Substitutions in a minibinder against a MerR family regulator

The target was a MerR family transcriptional regulator from Ligilactobacillus agilis.

Target sequence: MIAEEKYYRIGEVAKLYNLTTPTIRFYEEIGLFPNLKRSAGSLRMFSAEELACIEDVECLKKTGMPLKDIADYIKWKQAGDSNLLQRLELIIKRAQTSDFNQGSSPLN

Starting minibinder sequence: RRRRREREEEEEEEEERERFRERIPVIIRALFRLYRDFERLIEEREREREREGEEEEESEEELAFLSERRSLVPQVIKKLRKELKAAQ

In silico complex, binder last:
């Protein structure tokens, strides 16, 4: 039997990923959860889609990627495979030994 | 006095390099995921060309370009593994 889809409240999500609720609200504000649903009482309902997005964000933070680049990366990934080259560029920047807050091009 | 500043700068650079090395496993993991996305896209484009039955020079150039970009991934991984081993 296929399991029923589960929704999480923002407090549960914060606990799952050791984040604060303001941080999760900020992720929503910058557009990382385009399909986030709300209950009849306007409570945020996080599905597996939003949890996967948060996991991606947290993983990219560990690479040292700046949050604005993470937002671009995630939005490009959500748009499909047409932006693979741009995503490659962002990851390759993290493979340099230079300051990870600078936007130098690593390819040549 | 200038020696002291130069020594502090050297220590800061080594700490930054060590912090970078700590990130290498996560960066490699992200690169593996990206490599699989490239493989999927290239296979999809190859199937689309075969299904349509026509080959265009621009379509061939696109596939070659994507394959070249994909090949950067193992090159970067090799460099990162080398950096990780250099600390041992």
């Amino acid at each position: 039997m296929i399991a029923e889809e589960k929704y999480y409240r923002i407090g549960e999500v914060a606990k799952l990923y050791n984040l604060t609720t303001p941080t999760i609200r900020f992720y929503e504000e910058i557009g990382l959860f385009p399909n986030l649903k709300r209950s009849a009482g306007s409570l945020r309902m996080f599905s597996a889609e939003e949890l996967a997005c948060i996991e991606d964000v947290e993983c990219l933070k560990k690479t040292g990627m700046p949050l604005k680049d993470i937002a671009d990366y995630i939005k490009w990934k959500q748009a499909g495979d047409s932006n693979l080259l741009q995503r490659l560029e962002l990851i390759i920047k993290r493979a340099q030994t230079s300051d990870f807050n600078q936007g130098s091009s690593p390819l040549n | 006095r200038r020696r002291r500043r130069e020594r502090e700068e050297e220590e800061e650079e080594e700490e930054e390099r060590e912090r970078f090395r700590e990130r290498i496993p996560v960066i490699i993991r992200a690169l593996f995921r990206l490599y699989r996305d490239f493989e999927r896209l290239i296979e999809e484009r190859e199937r689309e060309r075969e299904r349509e039955g026509e080959e265009e020079e621009e379509s061939e150039e696109e596939l070659a370009f994507l394959s070249e970009r994909r090949s950067l991934v193992p090159q970067v991984i090799k460099k990162l593994r080398k950096e990780l081993k250099a600390a041992q």

All structures and binding changes were computed rather than measured, and reflect how favorable each variant's predicted interface appeared.

With R23->Q + I27->T, predicted binding came out far weaker than for the starting design. In the binder's first helix, R23 and I27 had both rested on target T63, and I27 also on R94. The variant could not be placed reliably. A smaller, polar threonine may have weakened this packing, but neither substitution was tested alone.

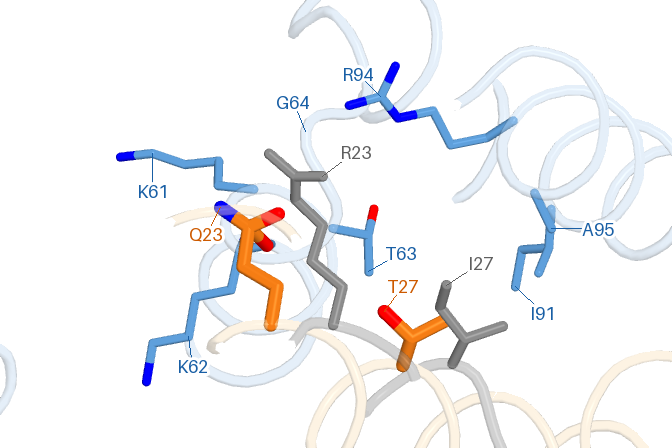
R23->Q + I27->T near target T63, I91 and R94, with old side chains gray, new ones orange and target residues blue. Only one of the repeated predictions is pictured each time, with dashes for its possible hydrogen bonds; a bond that most other predictions lack is treated as absent in the text.

A30->L + L31->E probably left the binder holding the target much less tightly than the starting design did. Both original residues had packed on target I91. In a shifted pose, binder L30 met target Y73, E31 had no steady partner, and binder F20 left target A95 and T97. Placing a carboxylate beside the nonpolar I91 was a plausible cost.

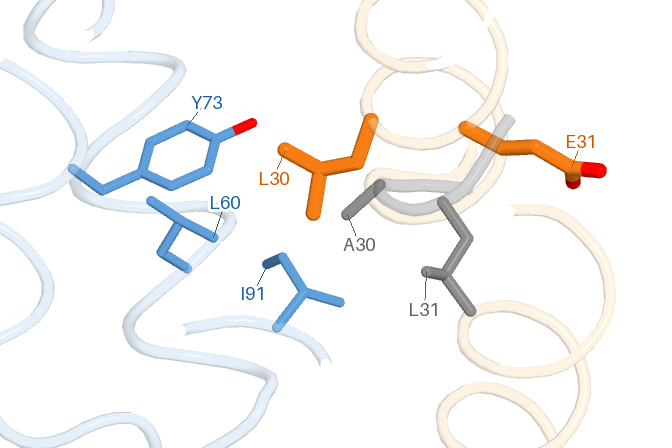
A30->L + L31->E with target L60, Y73 and I91.

E16->D + R23->Q was likely very detrimental to binding relative to the starting design. Binder E16 had lain near the like-charged target D99, and R23 against target T63. Aspartate retained the negative charge while glutamine removed a positive one, but no dependable pose emerged to explain the loss.

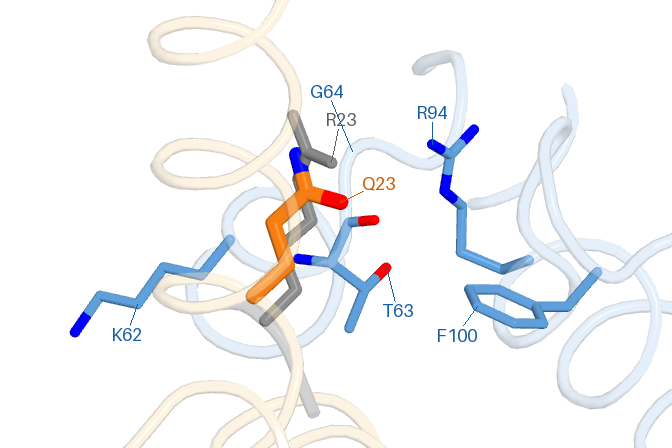
R23->Q with target T63, G64, R94 and F100.

R23->L + D37->Q + L80->I made predicted binding far weaker than in the starting design. Binder R23 had contacted target T63, L80 in the second helix had contacted target A95, and D37 had formed a salt bridge with target R87. Neutral glutamine could not retain that ion pair, although the uncertain pose left each substitution's share unresolved.

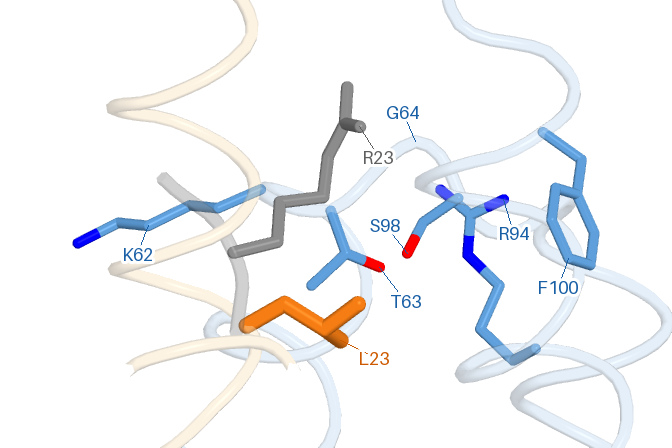
R23->L with target T63, G64, R94 and F100.

The assessment of L31->F + D37->Q was a probable large loss in affinity, so the starting design remained the current lead. Again the complex could not be modelled with confidence. Phenylalanine may have crowded target I91, where leucine had fitted, and glutamine removed the charge that had paired with target R87.

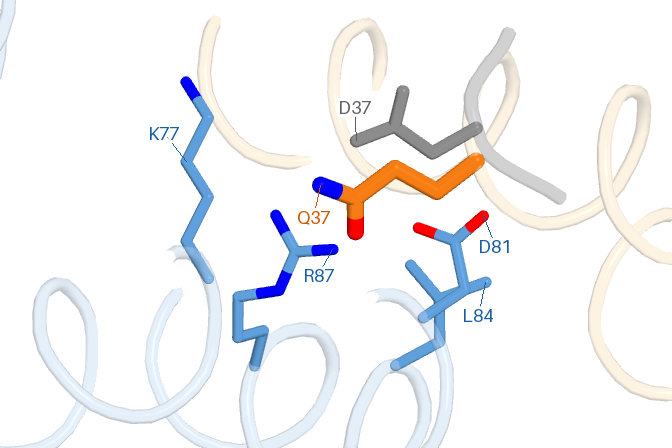
D37->Q, laid onto the earlier design's pose, with target K77, D81, L84 and R87.

With D37->E + L72->R, computed binding came out stronger than for the current lead, and both substitutions were carried forward. Binder E37 preserved the salt bridge to target R87 and the packing on L84, still near the like-charged D81. In the second helix, L72 had only grazed target L88, whereas R72 formed a salt bridge with target E89. Binder L34 also gained contact with target I91. The added ion pair offered a likely explanation, though the longer acid may have contributed.

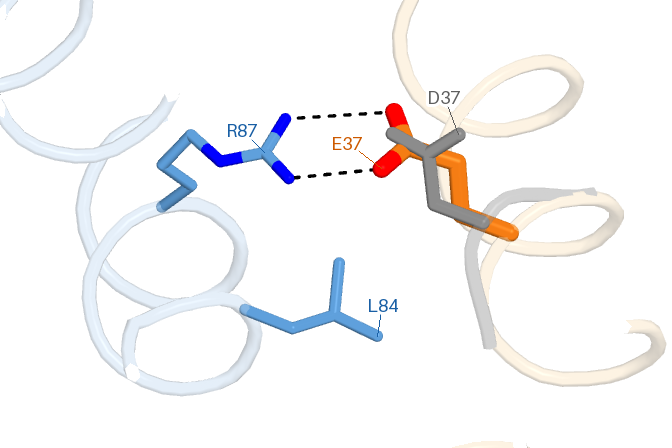
D37->E with target L84 and R87.

V26->T + L80->K probably left the binder less tightly bound than the current lead. Binder T26 kept valine's contacts with target K62 and T63 and added C59, while K80 stayed on target A95 and hydrogen-bonded to its backbone. These contacts did not explain the decline. Partly burying polar groups may have cost more than the new interactions returned.

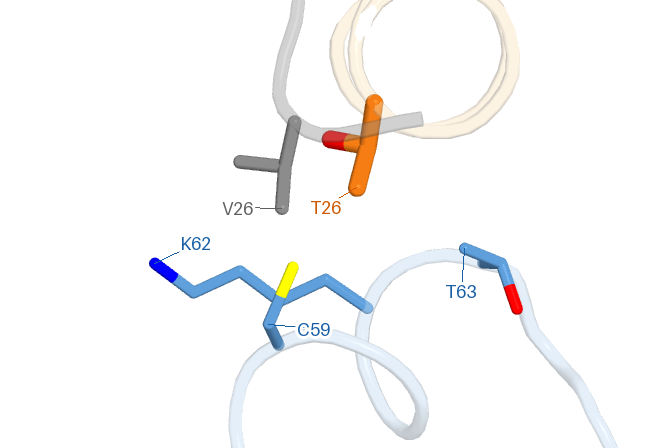
V26->T with target C59, K62 and T63.

L34->V + F38->W + V73->W was likely very harmful to binding relative to the current lead. Binder L34 had covered target R87, L88 and I91, F38 had covered target L84, L85 and L88, and V73 had just reached L88. No reliable pose was obtained. Shortening one side chain while adding two bulky indoles may have spoiled the fit to this leucine-rich surface.

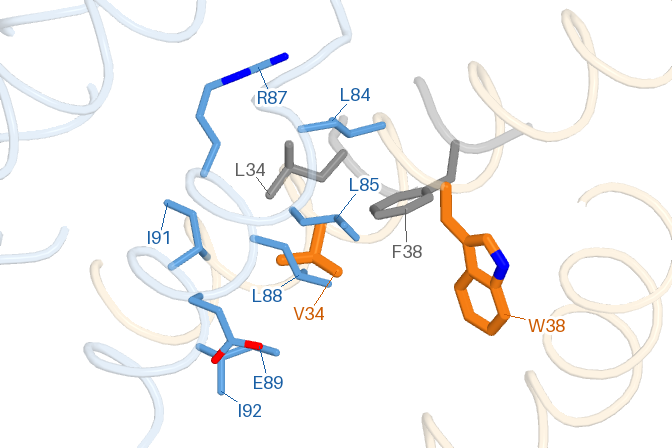
L34->V + F38->W, laid onto the earlier design's pose, with target L84, L85, R87, L88 and I91.

F20->R + A30->M made predicted binding stronger, and this design became the current lead. Binder F20 had lain against target A95 and T97, whereas R20 hydrogen-bonded to the backbone of target R94, A95 and T97 and paired with D99. Binder M30 kept alanine's contact with target I91 and extended to C59, L60 and Y73. Arginine appeared to suit the exposed carbonyls at the end of a target helix, and flexible methionine a hydrophobic patch that alanine had underfilled, but their effects were not separated.

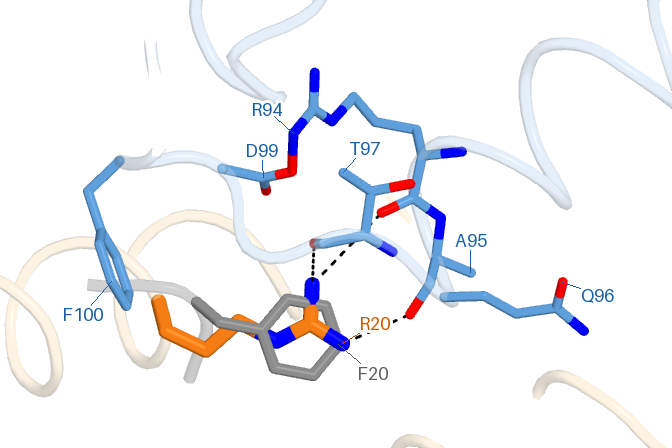
F20->R with target R94, A95, T97 and D99.

For R20->Y + E37->L, the expected result was a large loss in affinity against the current lead. Binder Y20 lay on target D99 and F100 without arginine's backbone hydrogen bonds or salt bridge. Binder L37 still touched target L84 but could not pair with R87, and the bridge from binder R33 to target D56 also disappeared. Nonpolar packing apparently failed to replace these polar interactions.

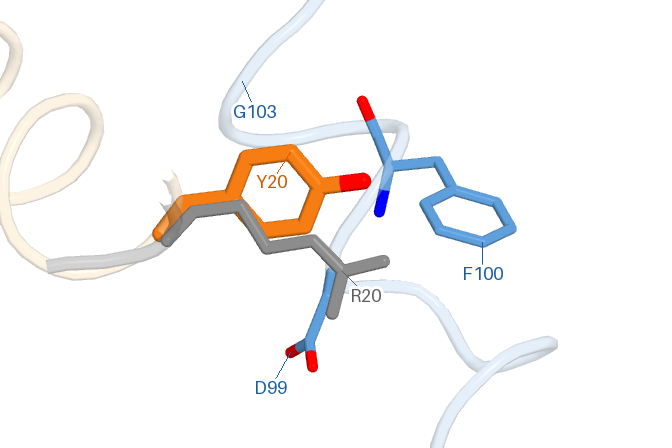
R20->Y, with the old binder laid onto the new pose, near target D99, F100 and G103.

With R23->Q + R69->N + K82->R, modelled binding came out stronger than for the current lead, and all three substitutions were retained. In that lead, binder R23 had paired with target D99 but sat near the positive R94. Q23 stayed on target T63 and hydrogen-bonded to R94 instead. Binder N69 kept contact with target L85 while giving up a salt bridge to E89, and position 82 had no steady contact before or after.

Relief of repulsion at position 23 may have helped, although binder R20 now approached target R94 and lost its hydrogen bond to T97. Since R23->Q had also appeared in two designs predicted to be far weaker, any benefit probably depended on its surroundings, perhaps including the neighboring R20.

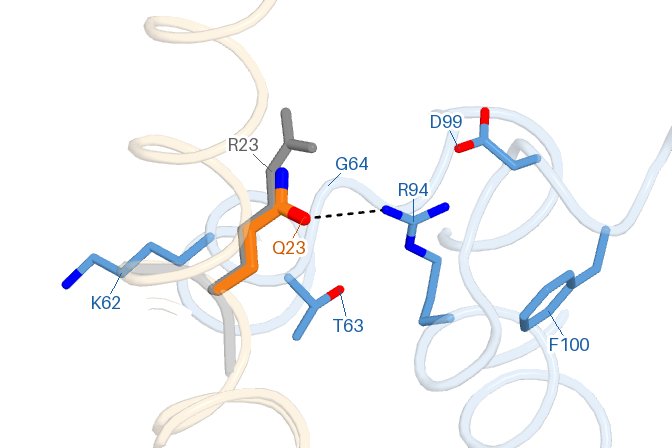
R23->Q with target T63, G64, R94 and D99.

E16->L + F65->E + E83->Q probably left binding about as tight, and the current lead was kept. Binder L16 gained packing on target F100, E65 lost most of phenylalanine's contact with target L85, and position 83 still only brushed target A95. Binder M30 and R33 also lost their respective contacts with target C59 and D56. Gains and losses may have cancelled, or each may have mattered little.

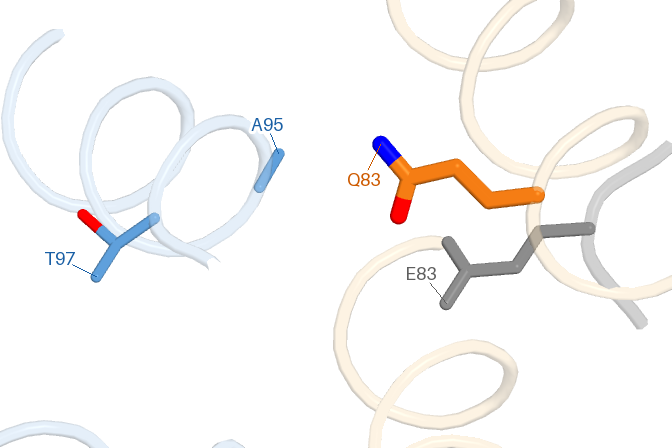
E83->Q with target A95 and T97.

R20->N + Q23->S + L31->I was likely to impair binding severely relative to the current lead. The pose shifted, and although binder I31 still met target I91, N20 only skimmed target D99 and S23 retained only target T63. The shorter side chains at 20 and 23 seemed unable to reach the former hydrogen-bond partners, target R94 and A95.

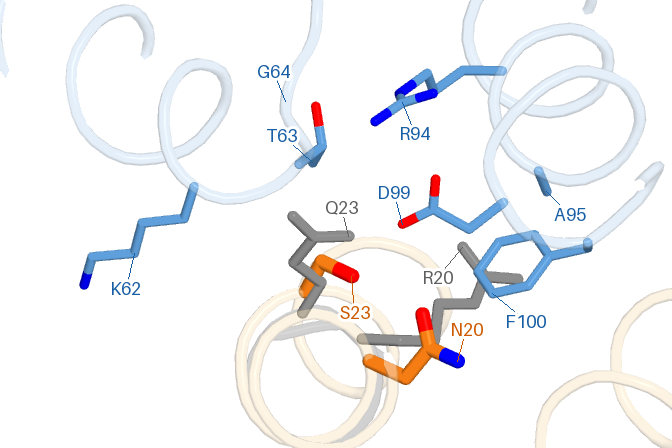
R20->N + Q23->S with target T63, R94, A95 and D99.

R1->S + I24->L made no appreciable difference to predicted binding, and the current lead was unchanged. Neither binder position, one at the N terminus and one in the first helix, contacted the target steadily before or after, consistent with the neutral result.

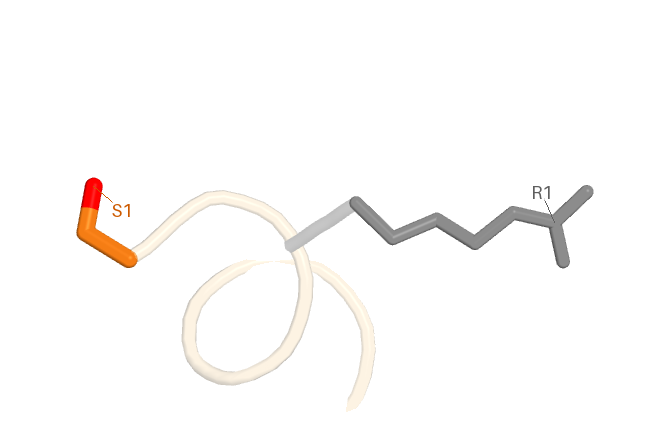
R1->S, with the old binder laid onto the new pose and no target residue close enough to draw.

The assessment of R20->Y + R33->Y + V73->I was a probable loss in affinity against the current lead. Binder Y20 exchanged hydrogen bonds to the backbone of target R94 and A95 for packing on S98. Binder Y33 lost the salt bridge to target D56 and found no replacement. Closer packing of binder I73 on target L88 apparently did not compensate.

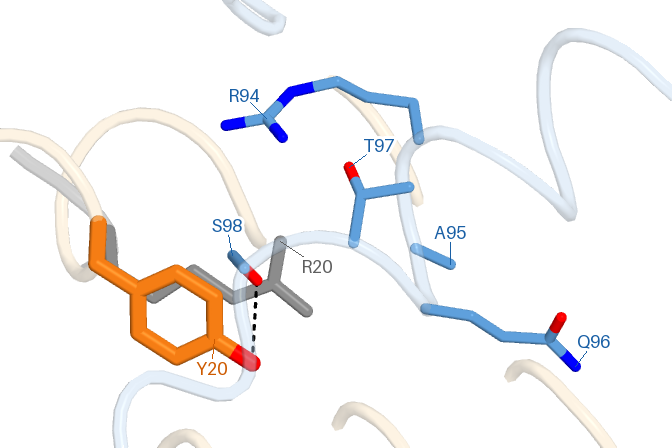
R20->Y with target R94, A95, T97 and S98.

With V26->D + I27->D + F38->M, predicted binding came out far weaker than for the current lead. Binder D26 lost contact with target T63, D27 lost target R94, and R20 no longer hydrogen-bonded to the R94 backbone. Binder M38 kept phenylalanine's partners, target L84 and L88. Stripping water from two carboxylates at formerly hydrophobic packing sites was a plausible penalty, though methionine's effect was not isolated.

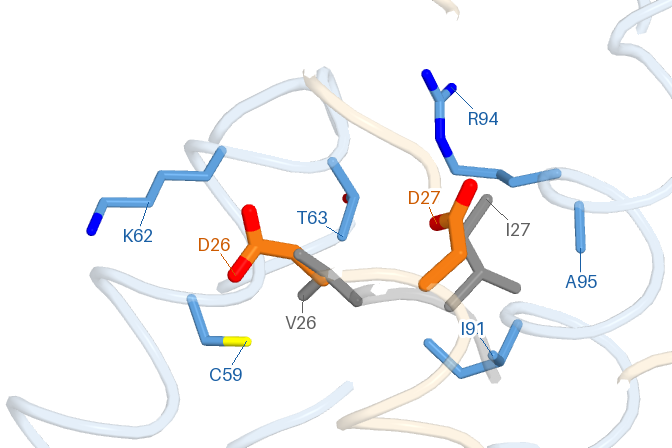
V26->D + I27->D with target C59, K62, T63, R94 and A95.

The best design overall carried F20->R + R23->Q + A30->M + D37->E + R69->N + L72->R + K82->R. It had a confidently modelled interface and was predicted to bind far more strongly than the starting design.

Final sequence: RRRRREREEEEEEEEERERRREQIPVIIRMLFRLYREFERLIEEREREREREGEEEEESEEELAFLSENRSRVPQVIKKLRRELKAAQ

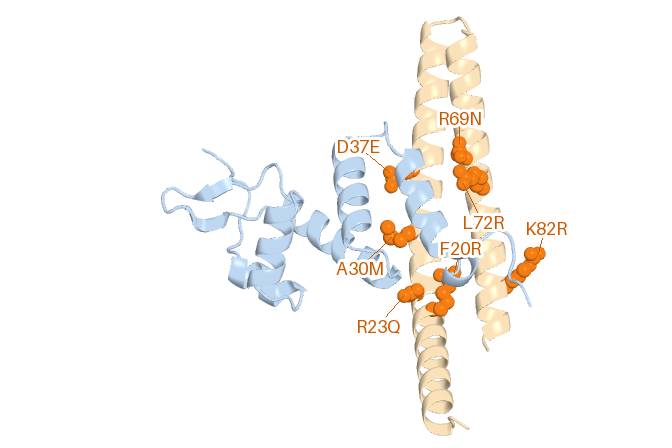
The final complex, with the target pale blue, the binder pale orange and side chains that differ from the start as orange spheres.

Taken together, the predictions favored a hydrophobic face on the binder's first helix. V26 and I27 lay around target T63, M30 reached target C59, L60 and Y73, and L31, L34 and F38 covered the target helix bearing L84, L88 and I91. From the second helix, V76 and L80 added nonpolar packing on target I92 and A95.

Around this core, the predictions favored long polar side chains matched to specific partners: arginine at binder position 20 for the backbone of target R94 and A95 and, alongside it, glutamine at 23 for R94. Binder R33, E37 and R72 supplied opposite charges for target D56, R87 and E89, respectively. Because substitutions were tested in groups, these preferences remained inferences. The changes that the predictions suggested avoiding were polar or acidic residues at binder positions 26, 27 and 31, removal of the acid at 37, tyrosine or asparagine at 20, and added aromatic bulk in the core.